Single substitutions in a three-helix, three-strand minibinder against an AsnC/Lrp ligand-binding domain protein

The target is a bacterial protein annotated as a transcription regulator with an AsnC/Lrp ligand-binding domain.

Target sequence: MATLPDKKQDFQWGVWVWIKWKPGAPEGAWNHWKSLSEVKQAWSTSGQWDCALWVDVQDPEAVEQFVWKEIRSNSWVEKTDTNWAKKWW

Starting binder, 92 residues: SDEREARRAYRELRRLARRLIRGGLSRRDARRVVRLARRIFRGRPEIFVTPAEFRTILRAIMAYSEDNPDEGIEVSTSPEGDEYRMRVRFLQ

Backbone model:
């Protein structure tokens, strides 16, 4: 296999997870995520999503596992969307 | 039409992705994945793929991006039943 960049320890892609809460989610429903080293930033957002997390995990399978185990395991989470975005600079 | 072209490209992409799950990924394959994705997302806002298909498609897009650093690409997924709702946006 021609590997993904074999000279780079990390991909030059950022991963964002967008979250929509179920109605009635309590303040602090996100509290556990503050303790996760993979979560580098957390933002309260407007529009169709309620918050966004910048996640320091690059491998697609690892991102999937993280989202299911740590994010979607939260019973107040209604929906998520994961974005892989290439850093320009 | 863009819709008919997108539908044909979607079937081709899923077929290619399934073959690539078991095989290695060549640079030619990565270019082919991106070419198909461009046709798809010109005519459709999203597609549905299995997680294995998604991982293969994403890895191909990432490989393409390394060889084409000036091309902006954004990939999004949302779980939908046993599949992923997937979008690719080409920036340029």
């Amino acid at each position: 296999m021609a590997t993904l960049p074999d000279k780079k320890q990390d991909f030059q892609w950022g991963v964002w997870v967008w979250i929509k809460w179920k109605p009635g989610a309590p303040e602090g429903a996100w509290n556990h995520w503050k303790s996760l080293s993979e979560v580098k930033q957390a933002w309260s957002t407007s529009g169709q999503w309620d918050c966004a997390l910048w996640v320091d995990v690059q491998d697609p399978e690892a991102v999937e596992q993280f989202v299911w185990k740590e994010i979607r395991s939260n019973s107040w989470v209604e929906k998520t969307d994961t974005n892989w975005a290439k850093k320009w600079w | 039409s863009d819709e008919r072209e997108a539908r044909r490209a979607y079937r081709e992409l899923r077929r290619l992705a399934r073959r690539l799950i078991r095989g290695g990924l060549s640079r030619r394959d990565a270019r082919r994945v991106v070419r198909l994705a461009r046709r798809i997302f010109r005519g459709r806002p999203e597609i549905f793929v299995t997680p294995a298909e998604f991982r293969t498609i994403l890895r191909a897009i990432m490989a393409y991006s390394e060889d084409n650093p000036d091309e902006g690409i954004e990939v999004s997924t949302s779980p939908e039943g046993d599949e992923y709702r997937m979008r690719v946006r080409f920036l340029q």

All the structures and outcomes below are computer predictions; no binding was measured in the lab.

The first variant carried Glu71Asp, in the loop just before the binder's second strand. It came out level with the template in the prediction, so the starting design stayed in place. Glu71 had made only a slight contact with the target's Lys86, and Asp71 made no lasting one. Both side chains are acidic, but aspartate is one carbon shorter, which probably explains the lost touch. A contact that weak seems to have had little to give.

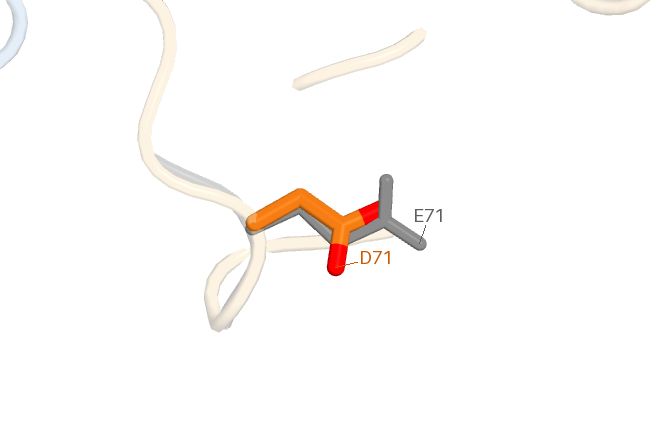
Close-up of Glu71Asp, with the old side chain in gray, the new one in orange and the target in blue; no target residue is close enough to be drawn. Here and below, any dashes link polar atoms that lie close in one sampled model; the text follows the consensus of the predictions, so the two can differ.

Next came Glu66Asp, near the end of the binder's third helix. Predicted binding was essentially unchanged, and the starting design remained the template. Glu66 had no lasting contact with the target, while Asp66 just reached the target's Phe11. Elsewhere, the binder's Pro69 lost the hydrogen bond its backbone had made to the target's Lys86. A carboxylate gains little from an aromatic ring, so the new touch was probably worth little.

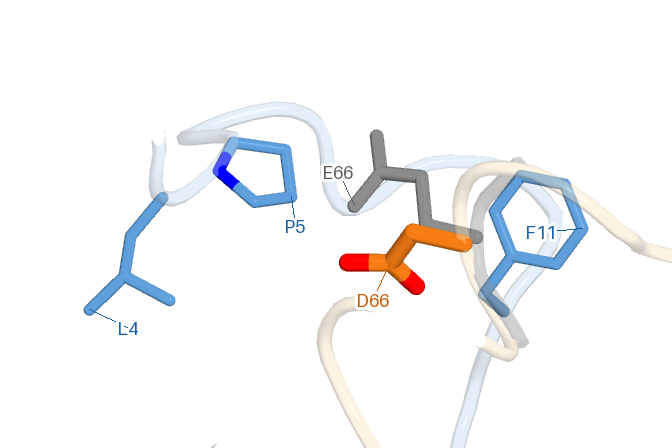
Close-up of Glu66Asp, with the target's Leu4, Pro5 and Phe11 drawn.

The same helix position was then changed to a small, uncharged residue, Glu66Ala. This too was predicted to bind about as well as the template, which was kept. Ala66 packed against the target's Phe11, a contact Glu66 had not made, but the binder's Arg59 no longer packed on the target's Pro60. A methyl group offers only a small nonpolar surface, so the gain was probably modest. With acidic and nonpolar side chains all scoring alike here, position 66 looks tolerant.

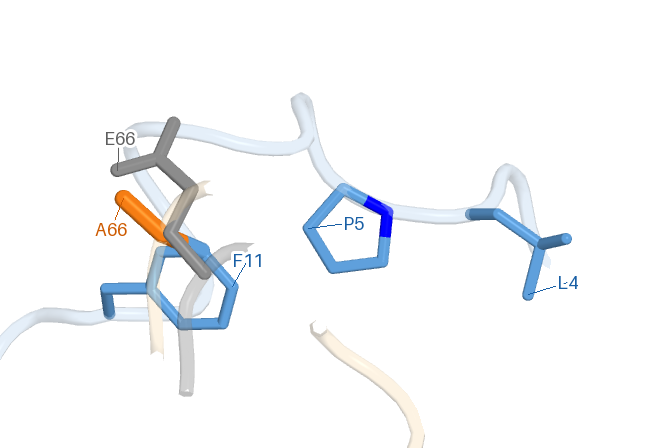
Close-up of Glu66Ala, with the target's Leu4, Pro5 and Phe11 drawn.

Attention moved to the third strand with Tyr84Phe, which removes a single hydroxyl group. The variant came out behind in the prediction, and the starting design was retained. Tyr84 had hydrogen-bonded to the target's Glu64 and packed against it. With Phe84 the model no longer placed the residue reliably, so no replacement contacts can be read from it. Phenylalanine keeps the ring but cannot make that hydrogen bond, which is a likely reason for the loss.

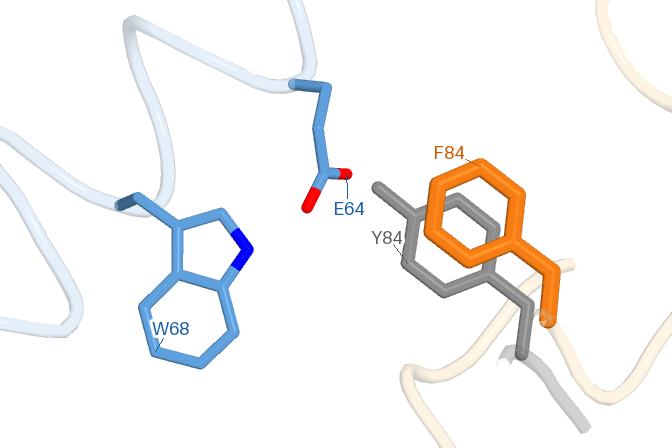
Close-up of Tyr84Phe, with the target's Glu64 and Trp68 drawn.

Pro79Ile was tried at the end of the second strand. It was predicted to impair binding, and the template did not change. Pro79 packed against the target's Trp68 and Arg72, and Ile79 packed against the same two residues. The one listed loss was elsewhere, where the binder's Arg59 stopped packing on the target's Pro60. The local contacts therefore don't account for the drop. Proline's stiffer backbone may matter here, though that is only a guess.

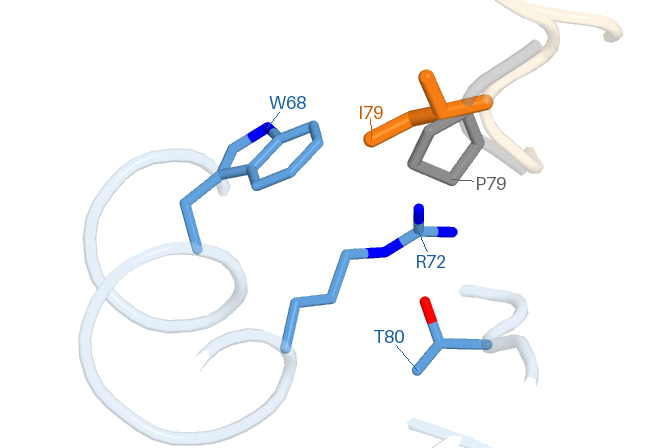
Close-up of Pro79Ile, with the target's Trp68, Arg72 and Thr80 drawn.

Val75Lys put a long, charged side chain in the middle of the second strand. It was predicted to diminish binding by a large margin, and the starting design stayed as the template. Val75 had packed on the target's Trp84 while its backbone paired with the backbone of that same residue. Lys75 had no reliably modelled placement, so neither contact could be counted on. The likely problem is a positive charge where a compact nonpolar side chain had sat against an aromatic one.

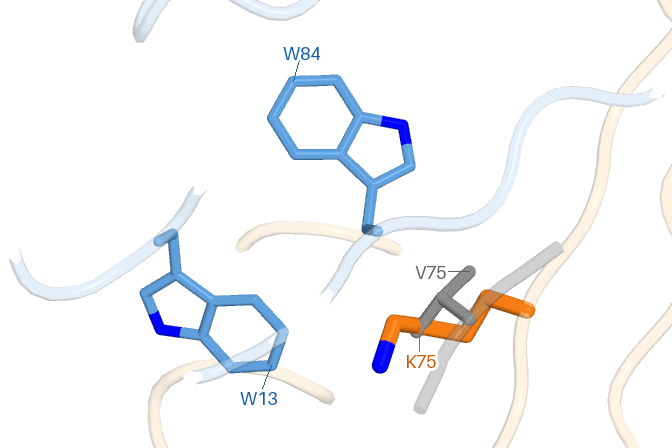
Close-up of Val75Lys, with the target's Trp13 and Trp84 drawn.

One residue along, Ser76Thr added a methyl group while keeping the hydroxyl. The prediction put it level with the template, which was not replaced. Ser76 had hydrogen-bonded to the target's Asn83. Thr76 kept that bond and also packed against the target's Asp81. Since the polar contact survived, it makes sense that nothing was lost, and a methyl group beside an acidic residue would not be expected to add much.

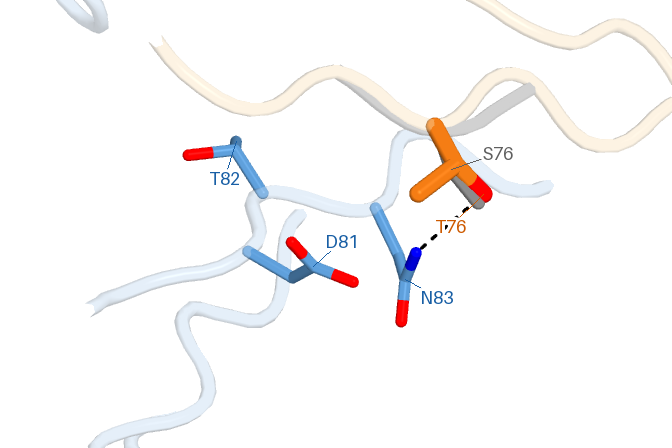
Close-up of Ser76Thr, with the target's Asp81, Thr82 and Asn83 drawn.

On the third strand, Arg87Tyr replaced a positive charge with a neutral aromatic ring that carries a hydroxyl. Binding was predicted to be about the same, and the starting design was kept. Arg87 had formed a salt bridge with the target's Asp81, whereas Tyr87 had no lasting contact with the target. Losing a salt bridge without a visible penalty suggests that this one contributed little in the model, perhaps because water can satisfy charged groups nearly as well.

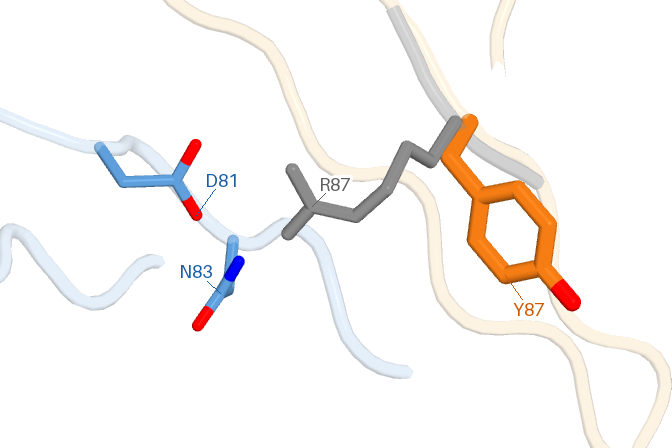
Close-up of Arg87Tyr, with the target's Asp81 and Asn83 drawn.

Position 84 was revisited with Tyr84Leu, which removes both the ring and the hydroxyl. This variant was predicted to impair binding, and the template again stayed put. The hydrogen bond and packing that Tyr84 had made with the target's Glu64 were no longer supported, because Leu84 was not confidently placed. Leucine is nonpolar and cannot hydrogen-bond to an acidic partner, the same shortcoming as phenylalanine at this site.

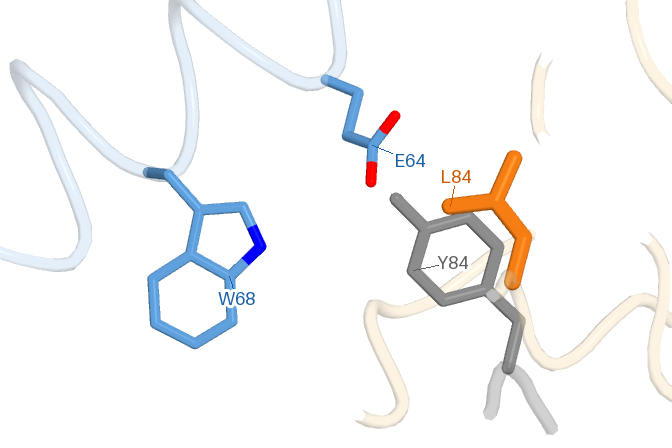
Close-up of Tyr84Leu, with the target's Glu64 and Trp68 drawn.

The neighboring residue was changed next, with Glu83Leu, also on the third strand. It came out ahead in the prediction and became the new template, so Leu83 was carried forward. Neither Glu83 nor Leu83 had a lasting contact with the target, and no other contact changed. The interface therefore doesn't explain the gain. Leucine might suit the binder's own fold better than a charged residue, but the contacts cannot show that.

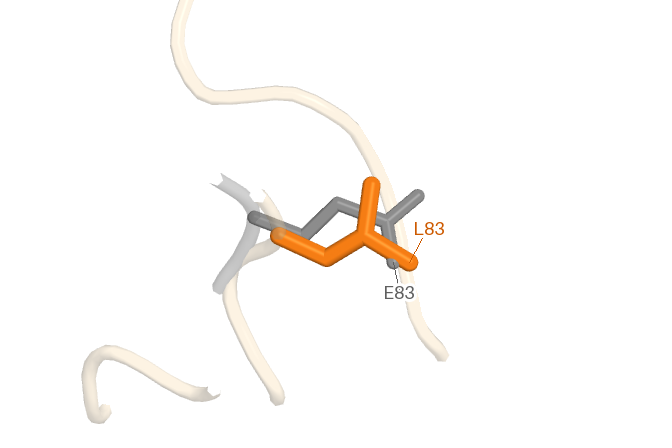
Close-up of Glu83Leu; no target residue is close enough to be drawn.

With Leu83 in place, Ile61Arg was introduced in the third helix. It was predicted to diminish binding severely, and the Leu83 template was kept. In that template Ile61 packed against the target's Trp13, while Arg61 could not be placed with confidence. Swapping a nonpolar side chain for a larger, positively charged one beside a tryptophan probably costs the nonpolar packing and leaves a charge poorly accommodated.

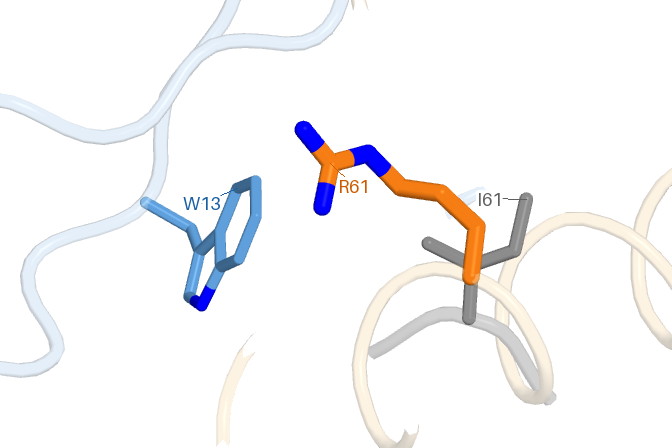
Close-up of Ile61Arg, with the target's Trp13 drawn.

Leu91Ala trimmed a side chain near the end of the third strand. In the prediction it matched the template, which remained the Leu83 design. Leu91 had packed against the target's Trp88, and the smaller Ala91 still did. The binder's Glu74 also picked up a hydrogen bond to the target's Asn83. Alanine has less nonpolar surface to offer, so the even result suggests that the bulk of Leu91 was not contributing much.

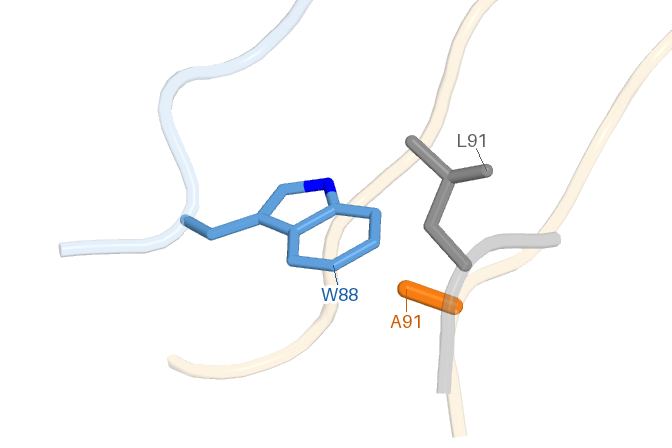
Close-up of Leu91Ala, with the target's Trp88 drawn.

Gly72Asp gave the start of the second strand a side chain with a negative charge. It was predicted to improve binding, and Asp72 joined Leu83 in the new template. Gly72 had made only slight contact with the target's Trp88, but Asp72 formed a hydrogen bond to it. There were losses too: the binder's Ile61 and Ile73 no longer packed on the target's Trp13, and Ile73 lost its backbone pairing with Lys86. The new polar contact may have outweighed them, since glycine has no side chain with which to make one.

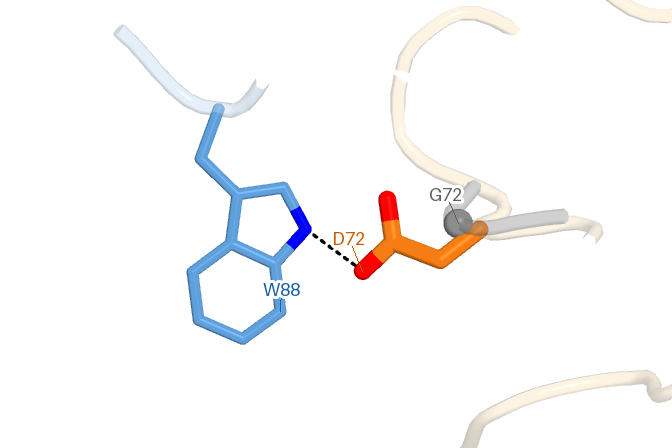
Close-up of Gly72Asp, with the target's Trp88 drawn.

Arg87 was tested again on this newer template, this time as Arg87Phe. The variant came out behind in the prediction, and the template holding Leu83 and Asp72 stayed. As with tyrosine earlier, the salt bridge to the target's Asp81 disappeared and the new ring found no lasting contact. Phenylalanine has no polar group to offer near an acidic residue, while tyrosine has a hydroxyl, which may be why it fared worse. The two were tried on different templates, however, so the comparison is loose.

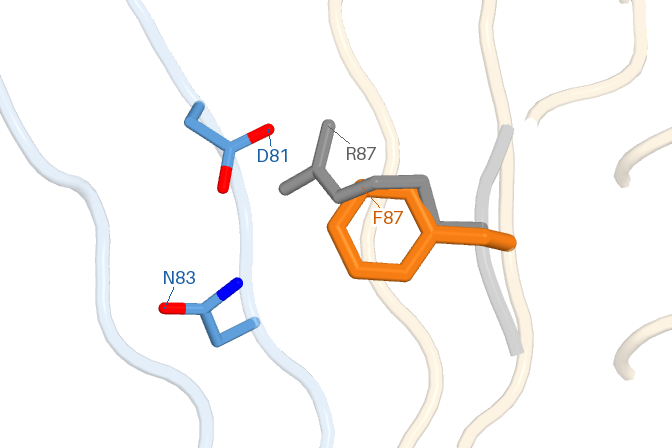
Close-up of Arg87Phe, with the target's Asp81 and Asn83 drawn.

Pro51His was placed at the beginning of the third helix. It was predicted to impair binding, and the template was unchanged. Pro51 had only grazed the target's Glu64, whereas His51 hydrogen-bonded to it, and the binder's Ser65 gained packing against the target's Lys86. On contacts alone this looks like an improvement, so they don't explain the result. It is a useful reminder that an added hydrogen bond does not guarantee a better prediction.

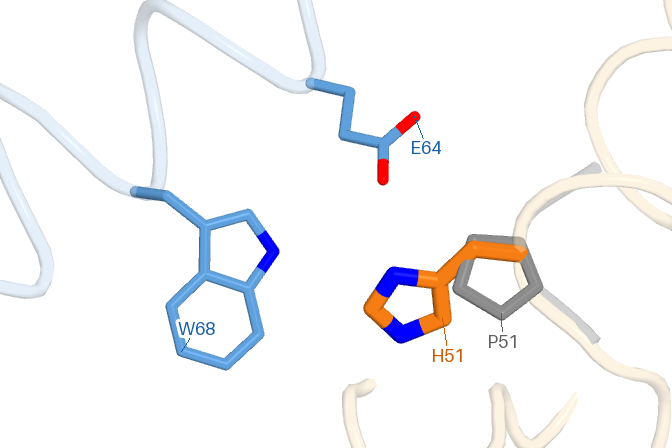
Close-up of Pro51His, with the target's Glu64 and Trp68 drawn.

Tyr84Trp brought a larger aromatic side chain to position 84. Binding was predicted to be far weaker, and the template was retained. By this stage Tyr84 hydrogen-bonded to both Glu64 and Trp68 of the target and packed on Glu64. Trp84 had no dependable placement in the model. Tryptophan is bulkier and lacks tyrosine's hydroxyl, so it probably neither fits the same space nor replaces the same polar contacts.

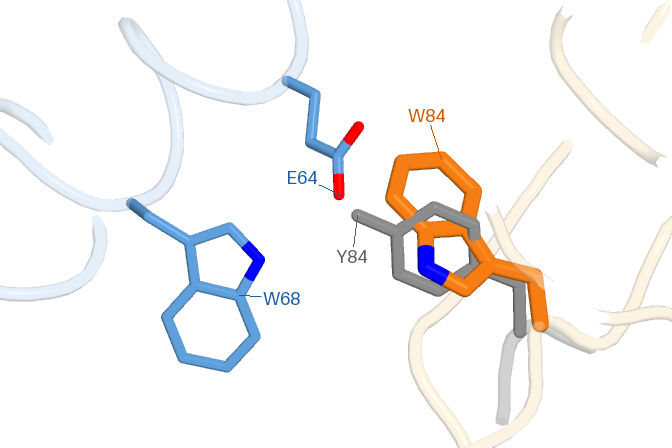
Close-up of Tyr84Trp, with the target's Glu64 and Trp68 drawn.

Position 79 was also revisited, with Pro79Asp. It came out far behind in the prediction, and the template did not move. Pro79 had packed on the target's Trp68 and Arg72, but Asp79 kept only the Trp68 contact. The binder's Ile61 and Ile73 regained their packing on Trp13, which did not rescue the variant. An acidic residue might have been expected to attract Arg72, yet no such contact appeared. A charge in place of a nonpolar side chain against Trp68 is a plausible cost.

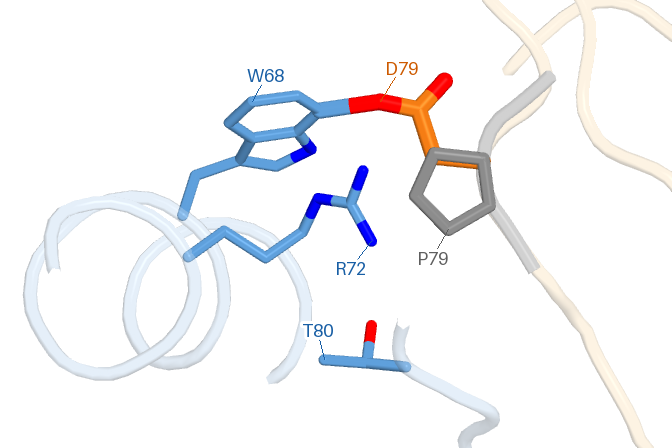
Close-up of Pro79Asp, with the target's Trp68, Arg72 and Thr80 drawn.

Thr77Phe placed a large aromatic side chain in the second strand. It was predicted to boost binding by a large margin, and it replaced the template. Thr77 had paired with the target's Thr82 through its backbone. Phe77 kept that pairing and added side-chain packing on Thr82 and Trp84. Meanwhile the binder's Arg55 gained packing on Glu64 and lost it on Pro60. The broad nonpolar ring next to a tryptophan is the likeliest source of the gain.

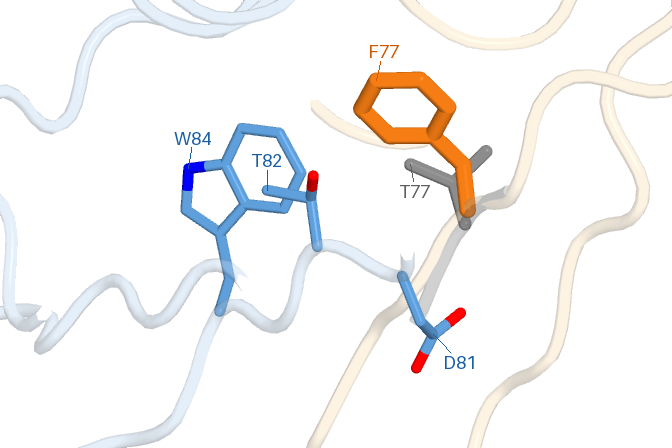
Close-up of Thr77Phe, with the target's Asp81, Thr82 and Trp84 drawn.

That variant is the overall best, combining Glu83Leu, Gly72Asp and Thr77Phe, and it is predicted to bind far better than the starting design. Its interface was modelled with confidence.

Final binder: SDEREARRAYRELRRLARRLIRGGLSRRDARRVVRLARRIFRGRPEIFVTPAEFRTILRAIMAYSEDNPDEDIEVSFSPEGDLYRMRVRFLQ

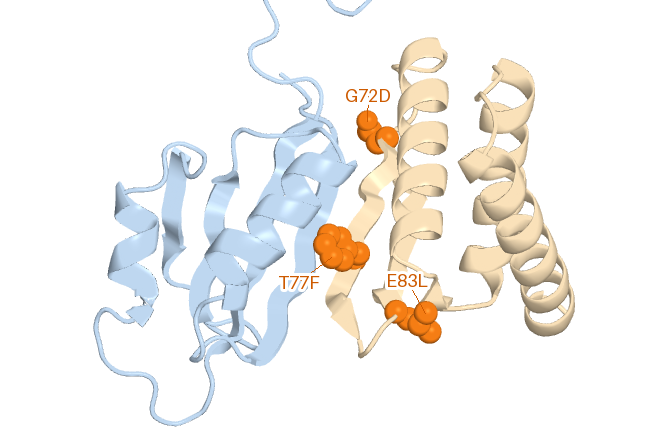
The whole final complex, with the target in pale blue, the binder in pale orange, and the side chains that differ from the start shown as orange spheres.

Taken together, the predictions favor a binder that lays its second strand along the target's Thr80 to Trp84 stretch and sets its third helix beside it. On the strand, position 77 wants a broad aromatic side chain that can pack on Thr82 and Trp84 while the backbone pairing stays intact. Position 75 favors a compact nonpolar residue over lysine. Position 76 accepts serine or threonine, both of which can hydrogen-bond to Asn83. At position 72, aspartate is favored over glycine, probably through its hydrogen bond to Trp88.

Position 84 calls for tyrosine. Phenylalanine, leucine and tryptophan all fell behind, and what they share is the absence of a hydroxyl to hydrogen-bond with Glu64. Proline is favored at position 79, where both isoleucine and aspartate did worse, although the contacts explain this only in part. Proline also beat histidine at position 51, for reasons the contacts don't reveal. At position 87, arginine is the safe choice opposite Asp81; tyrosine held level, but phenylalanine did not.

In the third helix, position 61 should stay nonpolar, as arginine there was heavily penalized. Around it in the final model, Phe54 packs on Trp84, Leu58 on Pro60 and Trp84, and Met62 on Trp13 and Pro60, while Arg55 and Arg59 form salt bridges with Glu64 and Asp59. Those five positions were never varied, so their importance is inferred from contacts alone.

The main things to avoid are charges placed against the target's tryptophans at binder positions 61, 75 and 79, and the loss of the hydroxyl at position 84. Positions 66, 71 and 91 tolerated the changes tried and offer little obvious leverage. Leucine at position 83 helped without touching the target, so residues outside the interface deserve testing too.